# Side-chain replacements in a minibinder against a phage Gp138 protein

A tyrosine projects from a strand of the target, Phage protein Gp138 N-terminal domain-containing protein, offering a ring for packing and a hydroxyl for hydrogen bonding. The starting design, an 80-residue minibinder, meets it with its first helix. Its second helix lies along a helical stretch of the target, and a short strand and terminal loop extend the interface.

Target sequence: MNTPQENTQITPSDEFIKSILAGRVNEKIEELEAELLTLEQVEMPVEHRFINGMYVREITIPKGTILTGAVHKFDYVDIMLGGDIAVATPDGVKRFKGVNIMDGKAGRKRAGYAYEDTRWISVHKTDASNPDNIVDILTVRTMAEFEGLPISDKQLATENKGDQL

Starting binder sequence: MKKTKLEKKQEKILKIMAKFVKLTEKFEKSNGEEANELEIEILLLNDELAEAMMEYARVGKKNGDIKPARAASKKAGWGI

Structure prediction before any mutation:
Amino acid sequence: MNTPQENTQITPSDEFIKSILAGRVNEKIEELEAELLTLEQVEMPVEHRFINGMYVREITIPKGTILTGAVHKFDYVDIMLGGDIAVATPDGVKRFKGVNIMDGKAGRKRAGYAYEDTRWISVHKTDASNPDNIVDILTVRTMAEFEGLPISDKQLATENKGDQL
Amino acid sequence: MKKTKLEKKQEKILKIMAKFVKLTEKFEKSNGEEANELEIEILLLNDELAEAMMEYARVGKKNGDIKPARAASKKAGWGI
């Protein structure tokens, strides 16, 4: 009953194609973001906390909101404290309900759609203490900007199974 | 009961997201050539989702309806 054949093959075209398609997803989310910037932005006050080498960012996403994220320079933690939201990344789409703790990844764009009011928190390791510059310290807006960062200023991609945002 | 144009675009987004859930589950159980084919299919579906989201935003803007958008920017920071 065993299949005796194990085909060890070099398939650089497969890995190249996957890389190109993942890049296209990031570009599409950036195009969506550009369109969204032409619209009036929903009021979404940010609660900032700086504590013990961590930055904590909290928002409540109103029902029906389409939103995008920035490209993070380093991995972080996402916490959802209630709601119903779908999140699209190059790794796929997941829908989250209720309370969730999730890995946040550096080096990718994502988009989301809130089916209900959704309380969303992110936690980042940082020595920063000033909300006026925290966005620039932790993120860039595009993948091109991220790829252009010095290696010392970003987390290089690591091999992960895509079970996270 | 009549659905607005905006509600119809929202339903399209929801249908695409439902397809994502099913396809992602299939991908997670797959290996080898099937996994490669499913990964490509998932990435193409991401393009379709992005287009559906852009259509939703355009209809909302054109109609002067509530504009439930939050784009990441340097000034506003990120949403998610």

All structures are predicted, and every effect reflects a comparison of computed interface scores rather than a measurement. Each mutant of the binder is built from, and judged against, the incumbent, meaning the best design so far.

## 1. R58N+I80L

R58N+I80L is disfavored by the calculation. In the incumbent, R58 on the second helix forms a salt bridge with target E35, while the terminal I80 nestles among target L67, V87 and W120. The mutant cannot be placed reliably, and the effects of lost charge and altered branching cannot be separated.

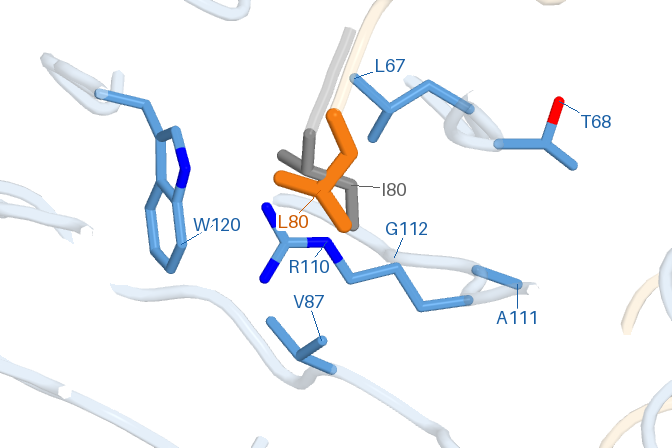
I80L among target L67, V87, R110 and W120, with the old side chain gray, the new one orange and target residues blue. These views use one predicted model apiece and draw its polar contacts as dashes; the text goes by what most predictions agree on, which may be fewer bonds.

## 2. E39Q

E39Q leaves predicted affinity about the same. On the second helix, glutamine still rests against target K18 but gives up the salt bridge, which suggests that this charge pair contributes little. The incumbent keeps its glutamate.

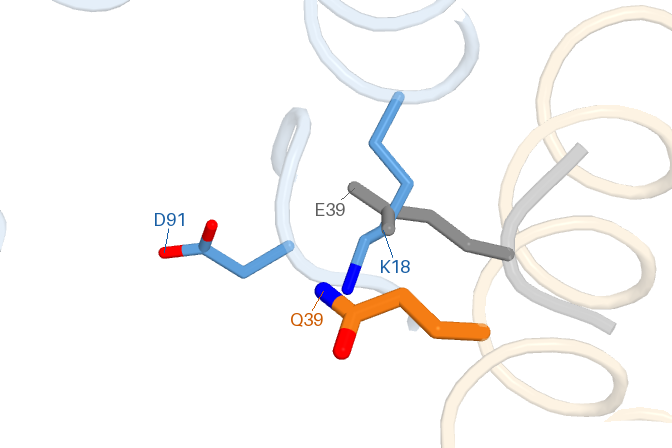
E39Q beside target K18 and D91.

## 3. I80W

With I80W, the modelled interface deteriorates. The binder's last isoleucine occupies a largely hydrophobic site formed by target L67, V87, R110, A111 and W120. Tryptophan may be too bulky at this position, although the mutant yields no dependable structure in which to check.

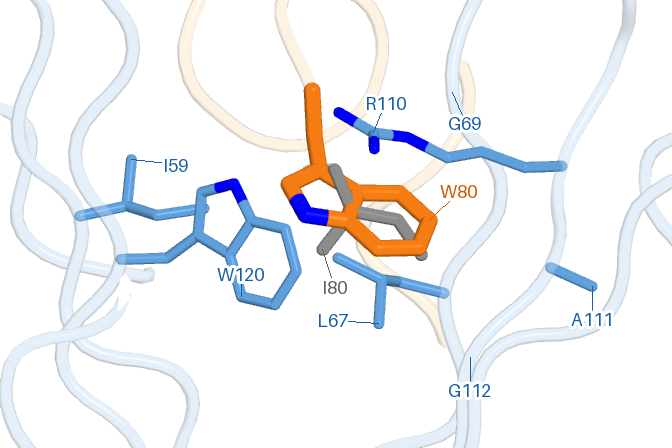
I80W with target I59, L67, R110 and W120.

## 4. L43D+K61R

L43D+K61R is expected to reduce affinity. On the incumbent's second helix, L43 touches target L21 and P90, and K61 hydrogen-bonds to target T38 while leaning on L39. A carboxylate in a nonpolar contact is a plausible cause, but the mutant's placement is uncertain and neither replacement is tested alone.

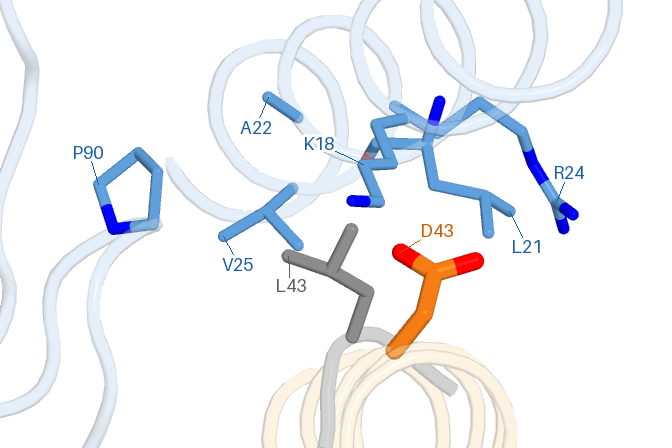
L43D, laid onto the earlier design's pose, near target L21, A22, V25 and P90.

## 5. P68V

P68V is superior by the score and enters the incumbent. This strand position keeps its backbone hydrogen bond to target I66 and loses contact with target G64, while the neighboring binder K67 gains a salt bridge to target E43. Valine generally suits an extended strand better than proline does, so the benefit may be conformational.

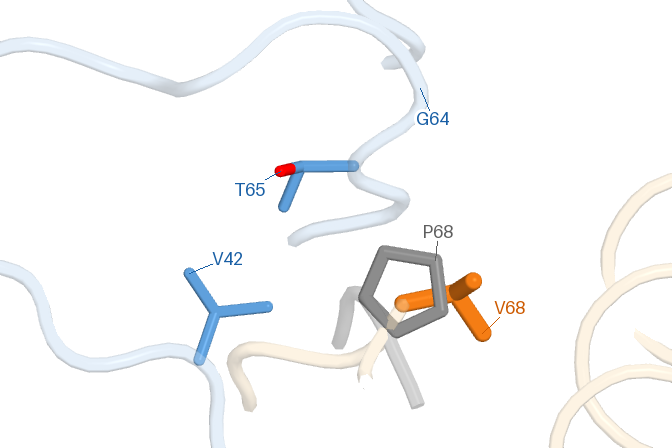
P68V alongside target V42, G64 and T65.

## 6. R70K

The calculation disfavors R70K. From the binder's strand, arginine hydrogen-bonds to the backbone of target V42 and M44 and lies against M44 and L67. Lysine preserves the charge, so charge alone seems insufficient here; without a trustworthy pose, the cause remains open.

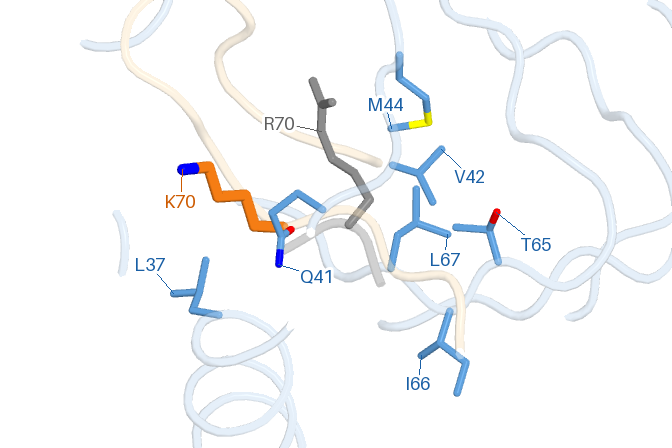
R70K with target V42, M44, I66 and L67.

## 7. I13F

I13F is expected to enhance affinity greatly and is carried forward. Isoleucine on the first helix touches only the target's tyrosine, Y113, whereas phenylalanine reaches both Y113 and I66, probably filling the space between them. Farther along the helix, binder F20 gains contact with target G92, and binder V21 with target V93. The improvement comes despite the loss of binder Y56's hydrogen bond to target G64 and of binder K67's salt bridge.

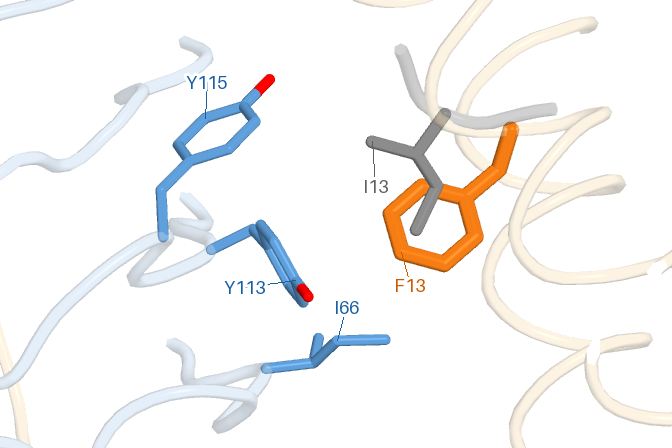
I13F near target I66, Y113 and Y115.

## 8. N36Y+G79S

The mutant N36Y+G79S is inferior by the score. On the second helix, tyrosine exchanges a hydrogen bond to target K18 for packing against D14 and K18. In the terminal loop, serine touches target L67 but lacks glycine's backbone bond to target T68. Either lost bond could matter.

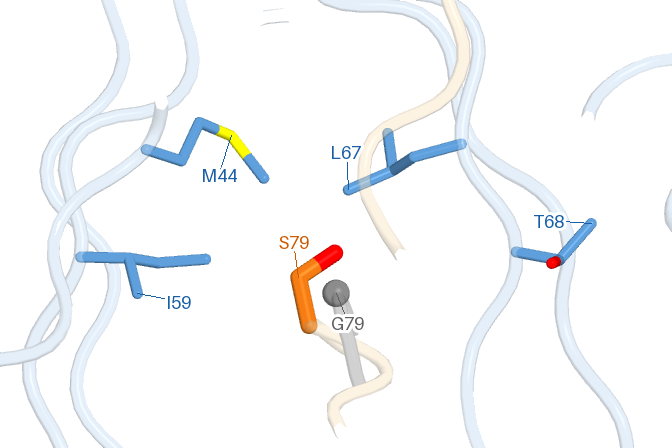
G79S with target M44, I59, L67 and T68.

## 9. K67N

The calculation is indifferent to K67N, and lysine stays. In the incumbent this strand residue only grazes target G64 and T65, and asparagine merely brushes G64, so there appears to be little side-chain interaction to lose.

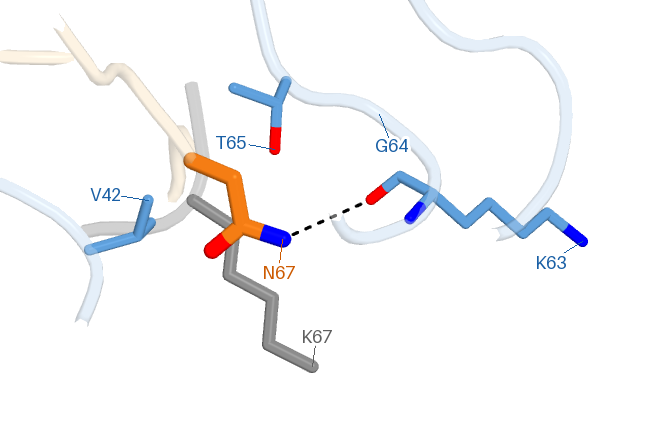
K67N beside target K63, G64 and T65.

## 10. R70M

R70M scores about level with the incumbent and is not retained. By this stage, the arginine holds only a backbone hydrogen bond to target I66. Methionine pairs with the backbone of target T68 instead and contacts target M44, implying that the positive charge is dispensable in this background.

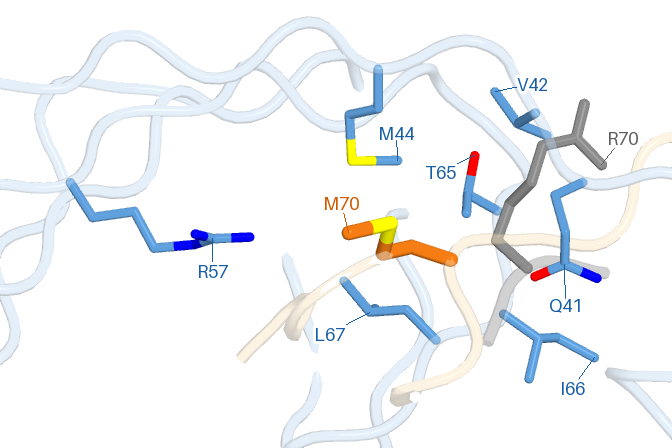
R70M among target M44, R57, I66 and L67.

## 11. A72T

No appreciable change in affinity is expected from A72T. Threonine keeps this loop position's backbone bond to target T68 and adds hydrogen bonds to target E33, T68 and G69. These may only repay the cost of removing water from the polar groups, and alanine remains in place.

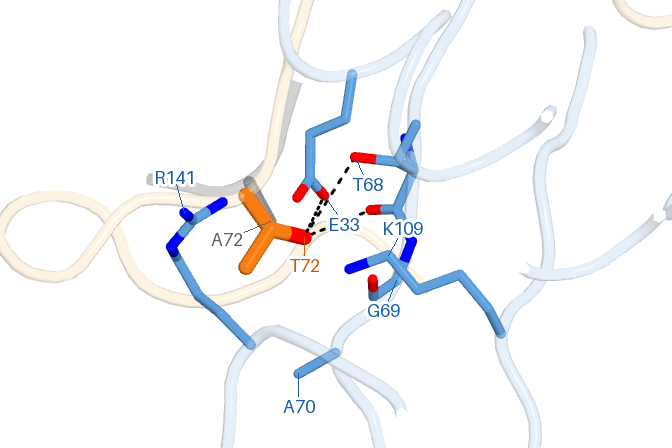
A72T with target E33, T68, G69 and A70.

## 12. R70A

The modelled interface improves with R70A, giving a new incumbent. Where arginine pairs with the backbone of target I66, alanine sits against target L36 and L37 and bonds through its backbone to target Q41. Binder K67 takes over the pairing with I66, while binder W78 and G79 lose backbone bonds.

The strand thus appears to slip in register. A small side chain may permit a fit against the target helix that the longer arginine, lysine and methionine do not.

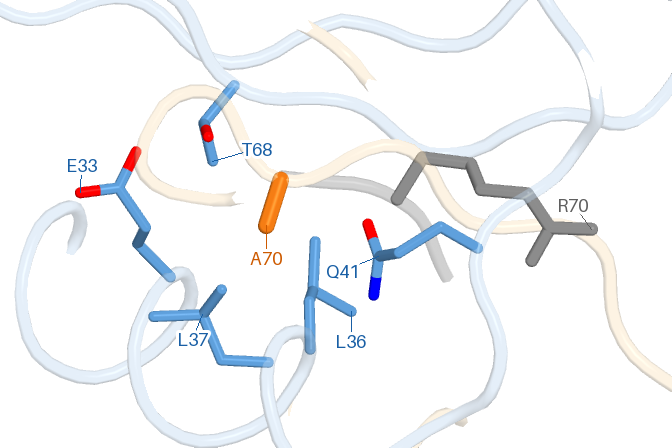
R70A, with the old binder laid onto the new pose, near target L36, L37 and Q41.

## 13. L14I

L14I is neither favored nor disfavored, so leucine is kept. On the first helix, leucine touches target Y113 and Y115, whereas its isomer reaches only Y113. This position's contact with Y115 therefore seems to carry little weight.

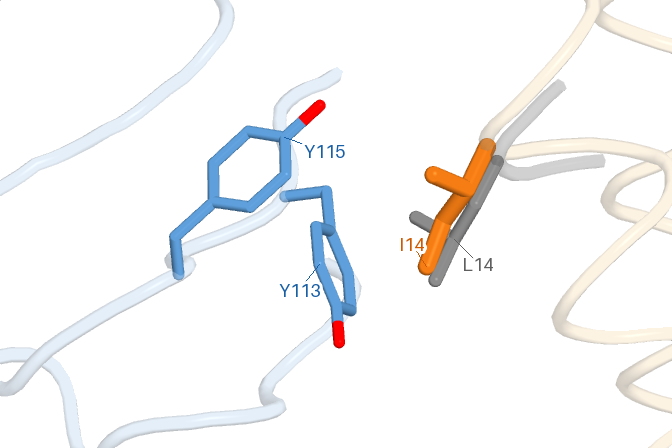
L14I beside target Y113 and Y115.

## 14. D47I

D47I is favored by the calculation and joins the incumbent. Aspartate on the second helix forms a salt bridge with target R24 and touches K28; isoleucine forgoes the bridge and lies across target R24, V25 and K28. Arginine and lysine have long hydrocarbon stems, which together with valine probably make this patch more hospitable to a nonpolar residue than its charges suggest.

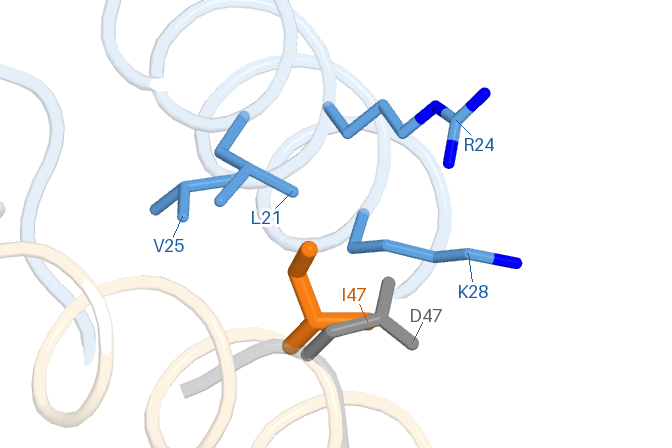
D47I with target L21, R24, V25 and K28.

## 15. G79W

With G79W, the score is essentially unchanged, and glycine stays. The loop trades a backbone hydrogen bond to target R57 for broad packing that includes target I59, I61, L67, V87 and W120. Binder I80 already covers part of that surface in the incumbent, which may explain why so much contact brings no predicted gain.

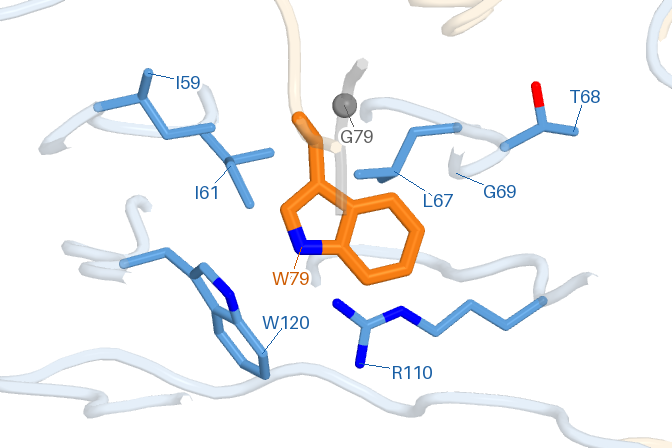
G79W among target I59, I61, L67 and W120.

## 16. I80T

I80T is expected to leave affinity much as it is and is not adopted. The terminal residue departs from target L67, V87 and W120 to rest against target R57 and hydrogen-bond with H72, S122 and H124. This alternative polar site may compensate for the hydrophobic one.

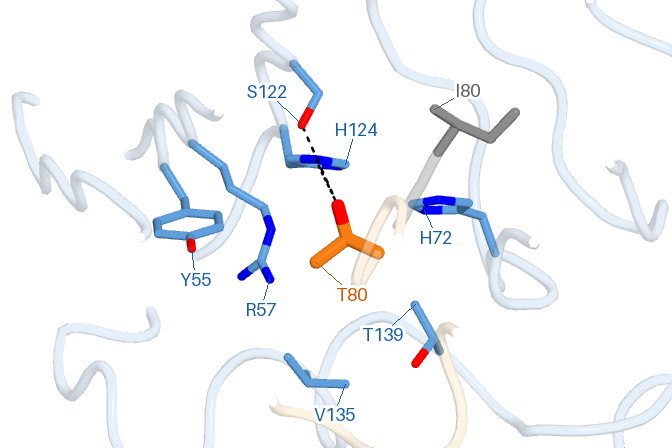
I80T, with the old binder laid onto the new pose, near target R57, H72, S122 and H124.

## 17. F13K

Under F13K, the modelled interface deteriorates. Lysine still touches target Y113 but no longer reaches I66. On the same binder helix, M17 loses target A86, and both M17 and V21 lose target V93. The pattern supports the inference that the aromatic ring helps seat the first helix.

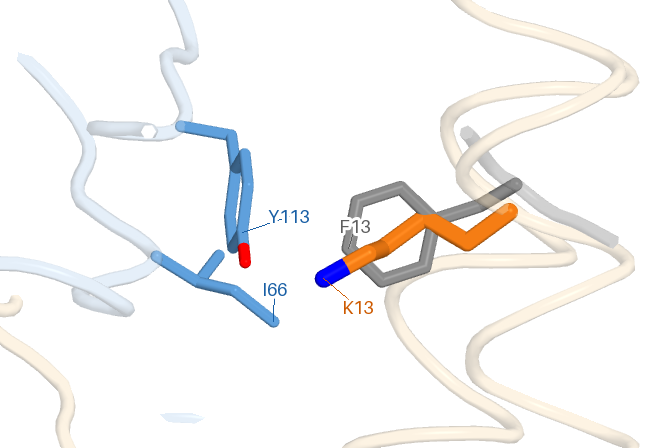
F13K beside target I66 and Y113.

## 18. F20L+D65K

F20L+D65K is superior by the score, and both replacements are kept. Leucine on the first helix retains contact with target V93 but not G92, while binder V21 gains target R95 and binder L43 gains target P90. Loop position 65 has no consistent target contact as either aspartate or lysine. Repacking or the charge reversal could be responsible, and this mutant does not distinguish them.

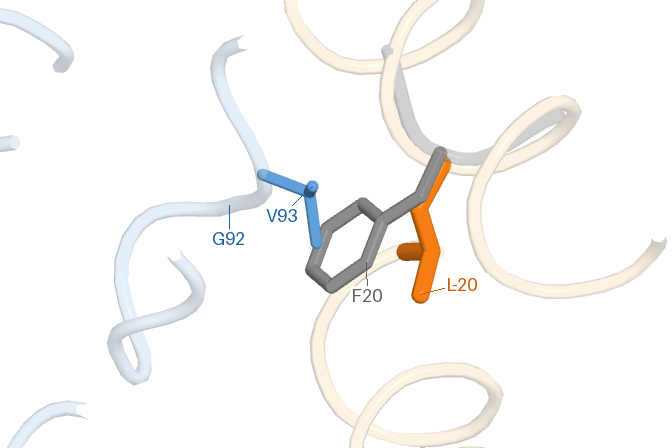
F20L next to target G92 and V93.

## The resulting design and the target's preferences

The best design overall carries I13F+F20L+D47I+D65K+P68V+R70A. It is far superior to the start by the score, and its interface is predicted with confidence.

Final binder sequence: MKKTKLEKKQEKFLKIMAKLVKLTEKFEKSNGEEANELEIEILLLNIELAEAMMEYARVGKKNGKIKVAAAASKKAGWGI

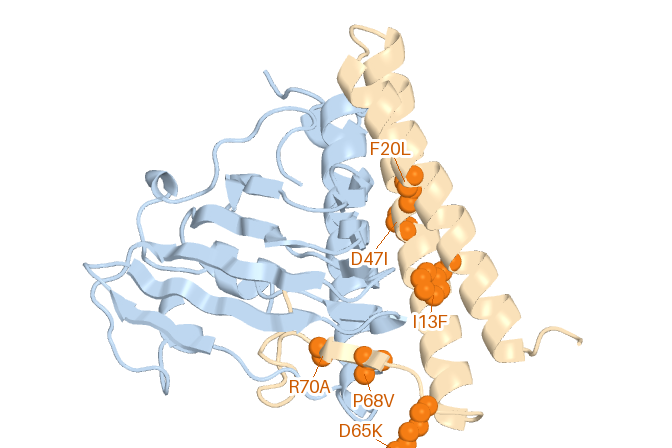
The whole final complex, with the target pale blue, the binder pale orange and side chains that differ from the start as orange spheres.

The predictions favor a binder that presents well-fitted nonpolar side chains from both helices. On the first, the clearest preference is for phenylalanine at position 13, spanning target I66 and Y113, with residues 14, 17, 20 and 21 continuing the hydrophobic face. On the second, isoleucine at 47 is preferred to aspartate against target R24, V25 and K28, beside the leucine at 43. The binder's strand, which pairs with the target backbone, fares best with valine at 68 and a small alanine at 70. Position 80 accepts isoleucine or, at a different site, threonine.

The calculations argue against lysine at binder positions 13 and 70 and tryptophan at 80. They also disfavor R58N+I80L, L43D+K61R and N36Y+G79S, though only as pairs. Extra hydrogen bonds at 72 and extra bulk at 79 bring no expected advantage, so the predictions appear to reward the fit of the helices and strand more than added contacts in the terminal loop.